User: The target is pollen-specific protein C13 from Phaseoleae.

Target sequence: MGKIVLALKKIILLSEKEIFHVKGSVYCDTCRAGFETNATFYIQGAKVGIQCKERKTMKVVYYTEGVTDSTGTYHIEVENDHRDNICECVLVKSPIKWCNTPDSGRDKSSIVLTHHQNGVVNHLHYANAMGYLRD

Starting minibinder: MSKKKLIAETMEEVALEIKDGVFVTPKISRVINSKGEERFIIDFISDYQETLIIPNRKQAIFVYESRVKALKEVQ

Predicted structure:
């Protein structure tokens, strides 16, 4: 009887850990417009990083990567709280050699990876789209 | 001929929680294309999650600020 109660308490404690989800897209700016247009396409297999910098030193203290799926969308999960850090998505690598120049106005996306409320177990940030310029 | 590059800058952005545990980052940016044309880009302008392009600076700022205000008030 006591083992079952202890196991349930352990499961409840684990389920209360906050998981941070970051979803976004990567596109190719075929017209070099500086933004998405009807002529853009979304890039499958683009490597995206999440980096967090310590606010006082501006040194990178956390980094992880993900890759866009067949729709050009990435989904990166982070289990740790980064409340005192400045976090952003960044372009790492395009699989398309003729569309691999990051657009300096669209090569980063600010995100929040902080624990805000009791009871919220899934934290989701819809990141702004990031883009490469066609050569 | 001019070798002007695409010029882009973030004017303002803010991360907002639009419902419990869901965040977005409304943003207004300025782009000057190679032809010298100025455009203002507003991210997360509507529930469609579309990017809006406005050539007029005052109108773009008004739209962006109105959107951010609405998001903060509805929370």
């Amino acid at each position: 009887m006591g083992k079952i109660v202890l196991a349930l308490k352990k499961i409840i404690l684990l389920s209360e850990k906050e998981i941070f989800h970051v979803k976004g897209s990567v596109y190719c700016d075929t017209c070099r417009a500086g933004f998405e247009t009807n002529a853009t396409f979304y890039i499958q297999g683009a490597k995206v990083g999440i980096q967090c910098k310590e606010r006082k030193t501006m040194k990178v203290v956390y980094y992880t990567e993900g890759v866009t799926d067949s729709t050009g969308t990435y989904h990166i999960e982070v289990e740790n709280d980064h409340r005192d850090n400045i976090c952003e998505c960044v372009l790492v690598k395009s699989p398309i050699k003729w569309c691999n120049t990051p657009d300096s106005g669209r090569d980063k996306s600010s995100i929040v990876l902080t624990h805000h409320q009791n009871g919220v177990v899934n934290h989701l940030h819809y990141a702004n789209a990031m883009g490469y310029l066609r050569d | 001929m001019s070798k002007k590059k695409l010029i882009a800058e973030t004017m303002e952005e803010v991360a907002l929680e639009i419902k419990d545990g869901v965040f977005v980052t409304p943003k207004i940016s300025r782009v000057i294309n190679s032809k010298g044309e100025e455009r203002f880009i507003i991210d997360f302008i509507s529930d469609y999650q579309e990017t809006l392009i406005i050539p007029n600076r005052k109108q773009a700022i008004f739209v962006y600020e109105s959107r951010v205000k609405a998001l903060k008030e509805v929370q």

Every effect on binding discussed here is predicted by computation, as are the structures; nothing is measured.

Is predicted binding preserved, improved or reduced by the binder mutation S46->G?

Model: Greatly reduced. Loop residue S46 has no steady contact with the target, yet with glycine the binder cannot be placed reliably. Contacts don't explain this, though glycine may loosen the loop.

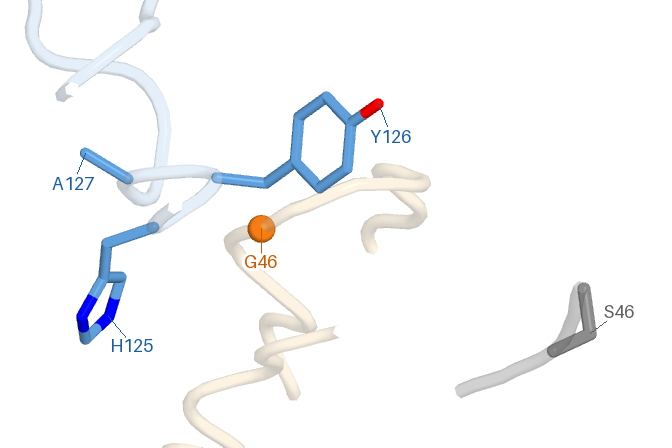
S46->G is overlaid on the starting pose near target H125, Y126 and A127, with the old side chain gray, the new one orange and target residues blue. Throughout, dashed lines are the polar contacts of just the one model drawn; only those that persist from model to model count as bonds in the text.

User: Is it correct that R67->Y outperforms the current lead in predicted binding?

Model: No, it underperforms badly. R67 lies in the binder's helix without any lasting target contact, so the interface doesn't explain why tyrosine leaves the binding pose uncertain.

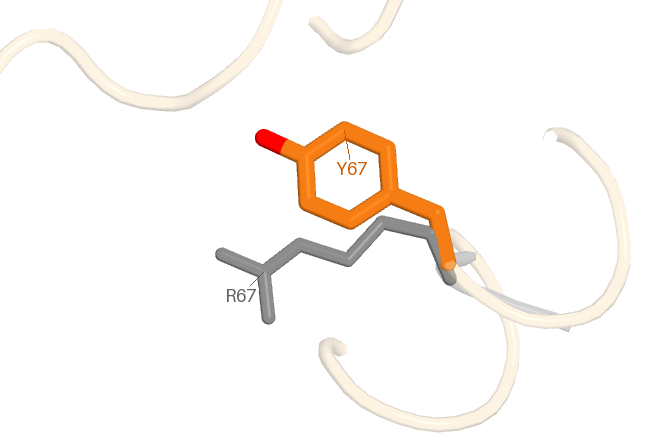
R67->Y is overlaid on the starting pose, with no target residue close enough to draw.

User: L6->A + E13->K would impair predicted recognition. True?

Model: True, severely. In the lead, loop residue L6 rests against target G34, and strand residue E13 hydrogen bonds to target S110. One mutation trims a hydrophobic side chain and the other reverses a charge. No dependable pose emerges, and either could be responsible.

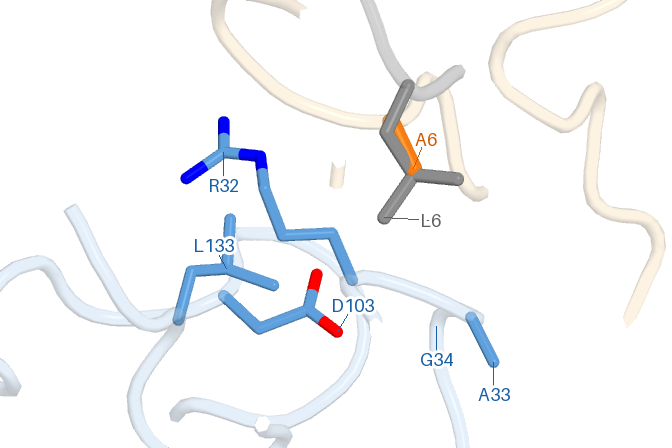
L6->A is overlaid on the starting pose among target R32, A33, G34, D103 and L133.

User: How does E13->V alter modelled recognition?

Model: It worsens sharply, leaving the pose unresolved. Valine suits a strand, but its side chain cannot hydrogen bond to target S110, which suggests that the glutamate's polar contact matters.

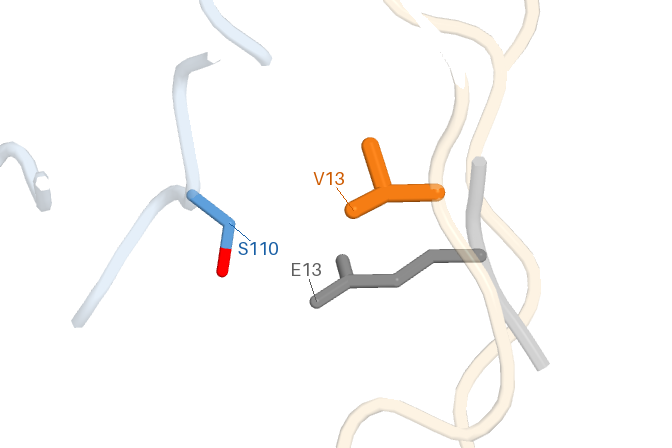
E13->V is shown beside target S110.

User: Is E13->K + D43->N predicted to be the better binder?

Model: No, far worse, with no trustworthy pose. Binder D43 sits in a strand, forming a salt bridge with target R106 and leaning on N128. Asparagine removes the charge that bridge needs, but E13 changes too, so the cost cannot be pinned on D43->N.

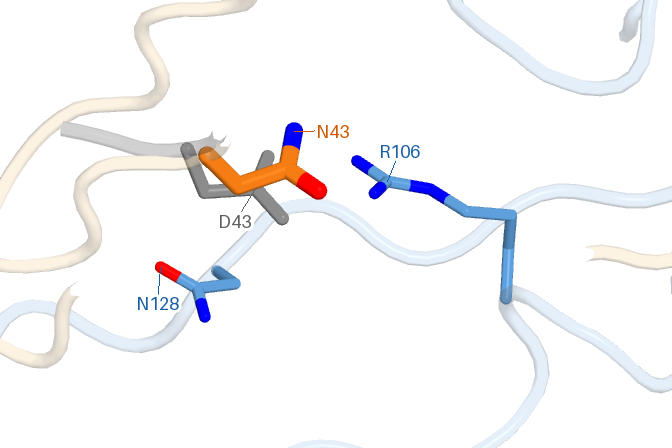
D43->N is overlaid on the starting pose beside target R106 and N128.

User: Is E17->D worth pursuing for binding?

Model: No, it is expected to bind much worse. Binder strand residue E17 only grazes target Q117, and aspartate keeps its charge on a shorter side chain. So faint a contact hardly explains why the pose becomes uncertain; aspartate's poorer fit to strands may contribute.

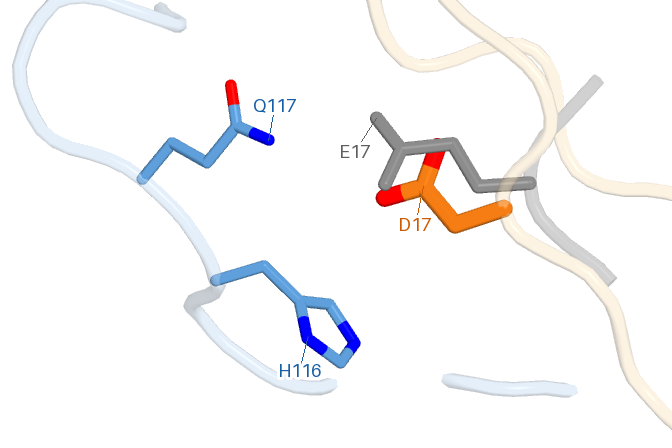
E17->D is overlaid on the starting pose near target H116 and Q117.

User: Does A15->T + F23->I preserve, improve or reduce predicted binding?

Model: It reduces it heavily. The lead's A15, in a loop, touches target V112. Its F23 lies against target V112, H116, H123 and H125, while pairing backbone to backbone with L124 and Y126. Threonine may crowd the spot, or isoleucine may cover less than the ring does; the variant has no reliable pose to settle it.

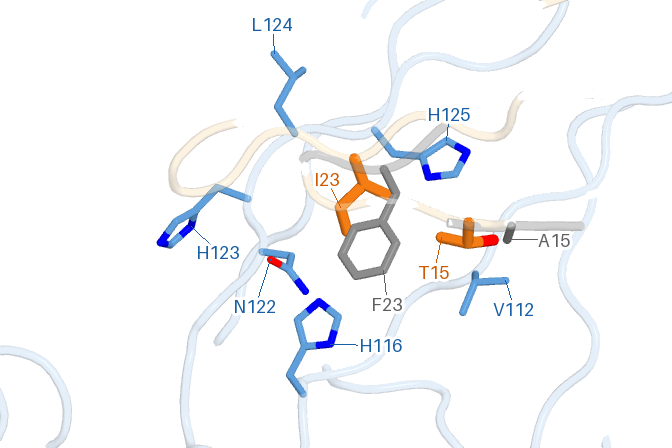
A15->T + F23->I is shown with target V112, H116, H123, L124 and H125.

User: Would it be correct to expect D20->Q + V22->L to outperform the current lead?

Model: No, it falls far behind in the predictions, and its placement is unclear. Binder D20 just brushes target Q117, while V22 contacts target Y126 from the pairing strand. Leucine is larger and less inclined to form strands, but its effect is inseparable from the loss of the D20 charge.

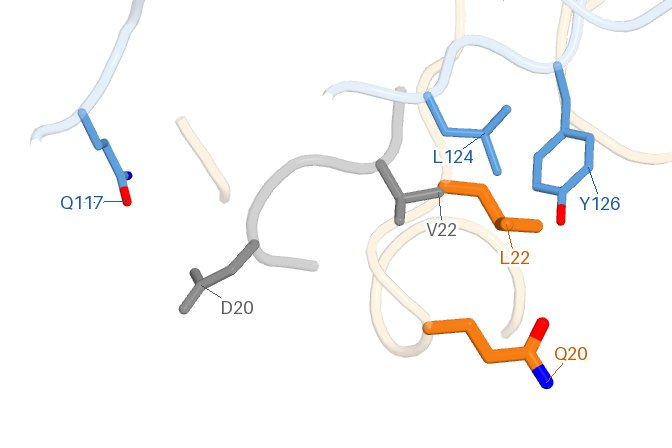
D20->Q + V22->L is overlaid on the starting pose near target Q117, L124 and Y126.

User: F23->P would impair modelled recognition. True?

Model: True, drastically, and no credible pose remains. Proline removes the ring and also the backbone NH that binder position 23 uses to pair with the target strand at L124 and Y126. Both losses plausibly count.

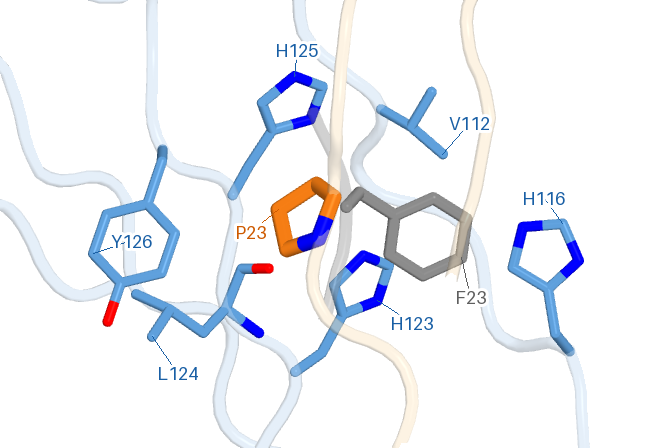
F23->P is overlaid on the starting pose among target V112, H116 and H123 to Y126.

User: What does E13->R do to predicted recognition?

Model: It makes it much worse, without a settled pose. Arginine can hydrogen bond, but it offers target S110 donors where glutamate offers acceptors. Its positive charge may also sit poorly near target K108.

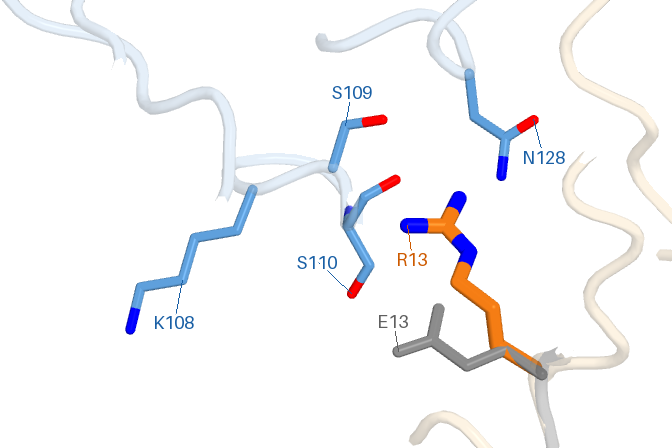
E13->R is overlaid on the starting pose near target K108, S109, S110 and N128.

User: Is E13->P predicted to bind better?

Model: No, far worse, and again the binder cannot be located with confidence. Proline may distort the strand, but every replacement tried here lacks the carboxylate that meets target S110, making that the simplest shared explanation.

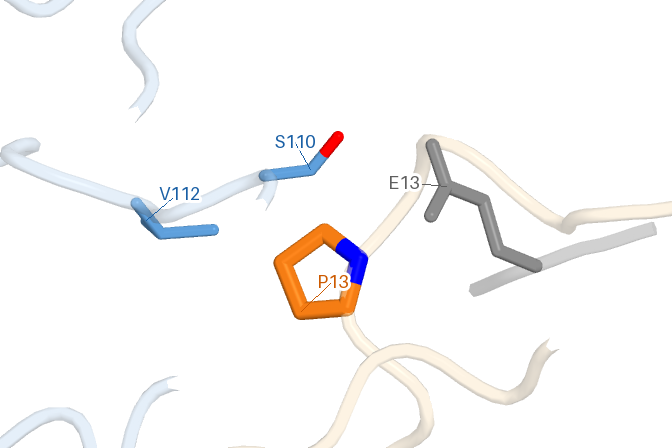
E13->P is overlaid on the starting pose beside target S110 and V112.

User: Does F23->Q merit pursuing for binding?

Model: No, predicted binding drops steeply and the pose is doubtful. Glutamine keeps the backbone NH, so the phenylalanine ring itself seems important, probably as a broad surface against target V112 and the nearby histidines.

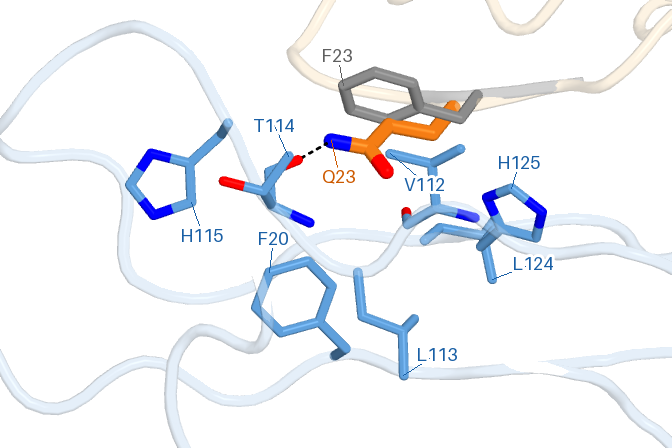
F23->Q is shown with target F20, V112, H115, L124 and H125.

User: Is computed binding preserved, improved or reduced after I41->F?

Model: Reduced by a wide margin. Binder strand residue I41 rests on target F35. Phenylalanine might in principle stack there, but no convincing pose results, perhaps because the ring is too bulky.

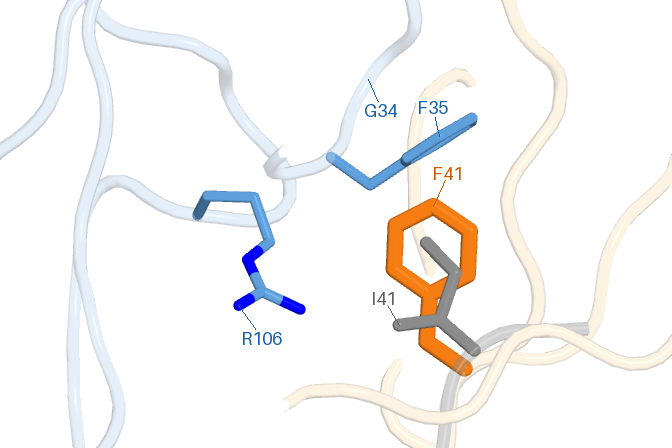
I41->F is shown with target G34, F35 and R106.

User: Is it correct that T25->V + I41->T beats the current lead in predicted binding?

Model: Correct, by a lot, and it becomes the current lead. Binder T41 keeps the contact with target F35 and adds a hydrogen bond to R106, so a small branched side chain with a hydroxyl appears to suit this partly polar spot.

In the binder's loop, V25 gives up threonine's hydrogen bonds to target H125 and the S110 backbone, keeping the backbone bond to N128. Binder F23 also loses touch with target V112. The pair gains despite these losses, and neither mutation can take sole credit.

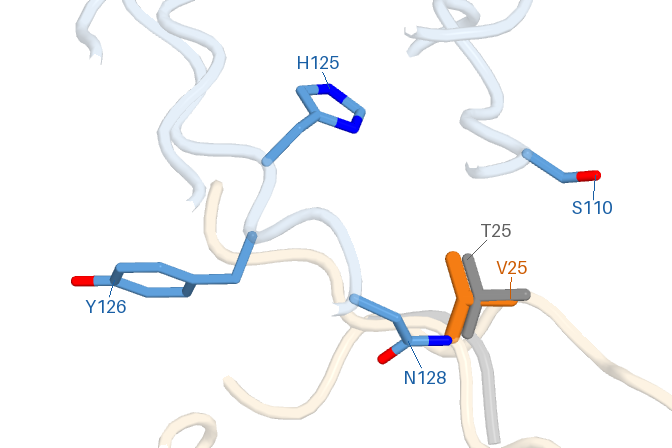
T25->V is shown with target S110, H125, Y126 and N128.

User: Adding G21->H to this lead would impair predicted recognition. True?

Model: True, markedly. Binder loop residue G21 makes a backbone hydrogen bond with target L124, and with histidine there is no dependable pose. The loop may need glycine's conformational freedom, or lack room for a ring.

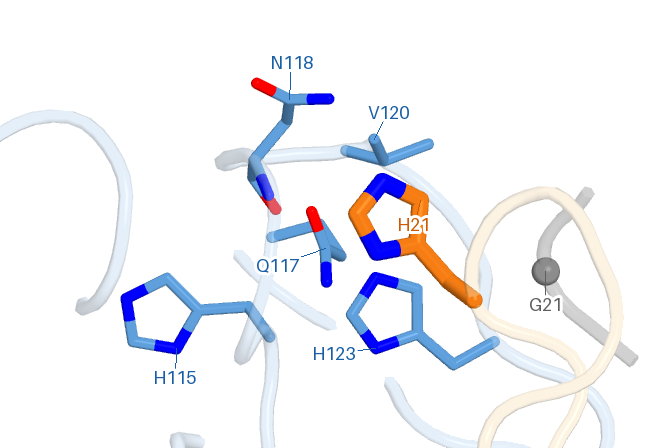
G21->H is shown with target H115, Q117, N118, V120 and H123.

User: How does D43->E + Q49->E change modelled recognition?

Model: It deteriorates greatly, leaving the pose in doubt. E43 keeps the charge, but its extra length could misalign the salt bridge to target R106. Binder strand residue Q49 has no steady contact in this lead, though a new negative charge might repel target E36. The effects cannot be separated.

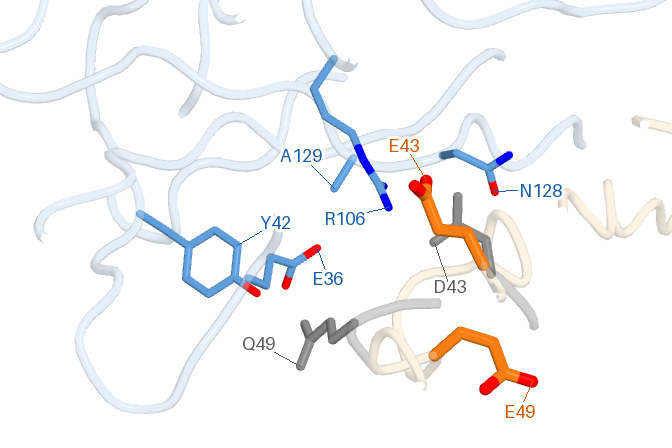
D43->E + Q49->E is overlaid on the lead's pose near target E36, Y42, R106, N128 and A129.

User: Is A8->H predicted to make the better binder?

Model: Yes, and it is carried forward as the current lead. A8, in the binder's first strand, scarcely reaches target G105. Histidine lies against target G34, D103 and G105 and hydrogen bonds to D103, apparently filling unused space with a suitably polar ring. Binder L6 also gains contact with target R32, while F23 loses target H123 and T41 loses its bond to target R106.

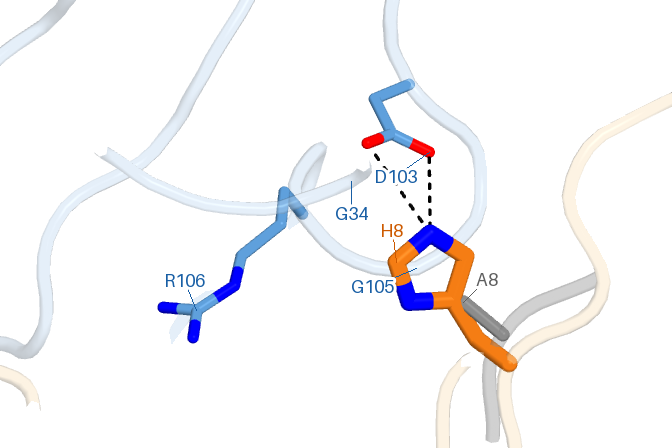
A8->H is shown with target G34, D103, G105 and R106.

User: Is E17->M + V22->A worth pursuing for binding?

Model: No, it is predicted to bind far worse. Binder M17 settles against target H116, which glutamate only skims, and A22 still touches target Y126. Binder F23, V25 and N33 even gain contacts with target V112, S110 and A33, respectively. However, the backbone bond from binder G21 to target L124 disappears. Frayed strand pairing may outweigh the added contacts, though either mutation could cause it.

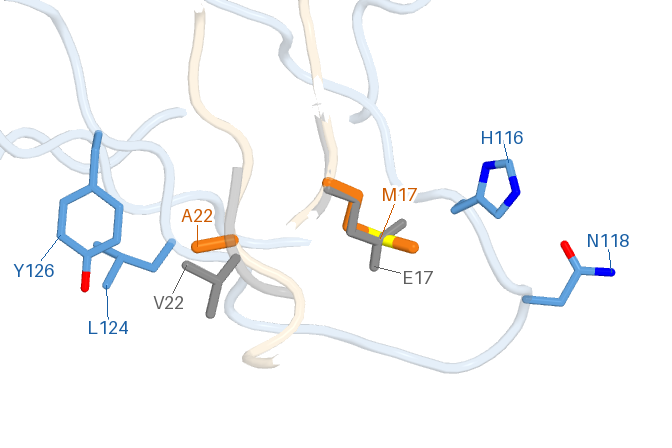
E17->M + V22->A is shown with target H116, N118, L124 and Y126.

User: Is predicted binding preserved, improved or reduced with V31->L + I45->A?

Model: Improved, giving a new lead. Both positions lie in binder strands. V31 is only marginally in reach of target A33, G34 and F35, whereas the longer leucine nestles against G34 and F35. I45 has no steady contact, but A45 touches target N128 and hydrogen bonds to it through its backbone, perhaps because less bulk allows a closer approach.

Binder H8 and S46 gain contacts with target R106 and Y126, respectively, while binder L6 and R39 lose theirs with target R32 and F35. The credit belongs to the pair.

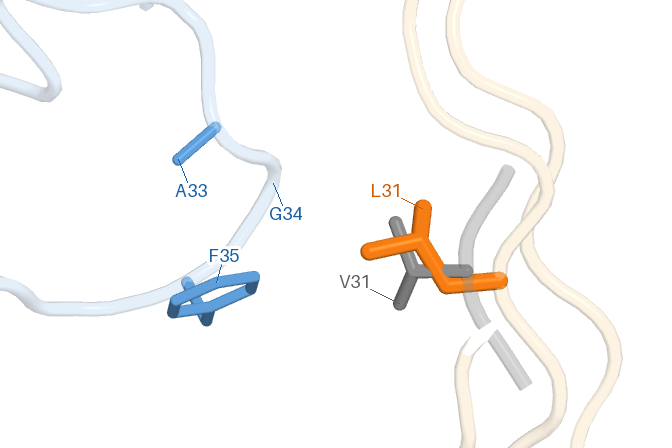
V31->L is shown with target A33, G34 and F35.

User: Which design is best overall?

Model: The one carrying A8->H + T25->V + V31->L + I41->T + I45->A. It is predicted to bind far better than the start, and its interface is modelled with confidence.

Final sequence: MSKKKLIHETMEEVALEIKDGVFVVPKISRLINSKGEERFTIDFASDYQETLIIPNRKQAIFVYESRVKALKEVQ

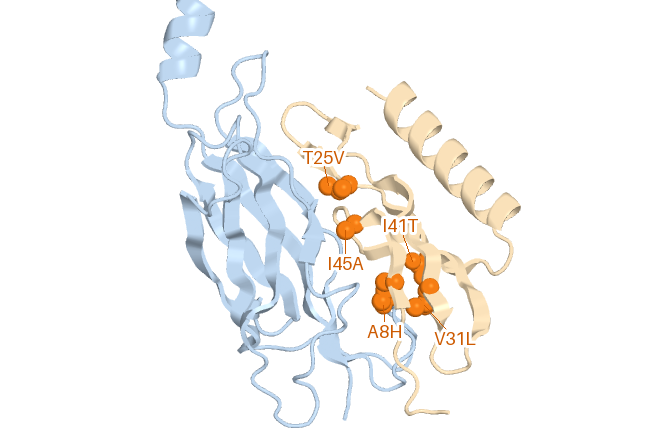
The final complex shows the target in pale blue and the binder in pale orange, with side chains that differ from the start as orange spheres.

User: What does this target want from a binder?

Model: The predictions favor backbone pairing along target L124 to N128, supplied by binder G21, F23 and V25 and joined by A45. They favor glycine at 21, phenylalanine at 23 and valines flanking that ring against target Y126.

Around this core, the preferred polar partners are binder E13 for target S110, H8 for target D103, and D43 and T41 for target R106, with the T41 bond present again in the final model. The target's G34 and F35 patch appears to suit aliphatic side chains such as binder L31 and I53. Support for V22, V25, L31, T41, D43 and A45 comes from paired mutations, so their individual value is less certain.

The predictions argue against removing the acid at binder position 13 or the ring at 23, putting proline in the contacting strands, or adding a ring at 21 or 41. Positions with little target contact also need care, since E17->D, S46->G and R67->Y each sharply lower predicted binding.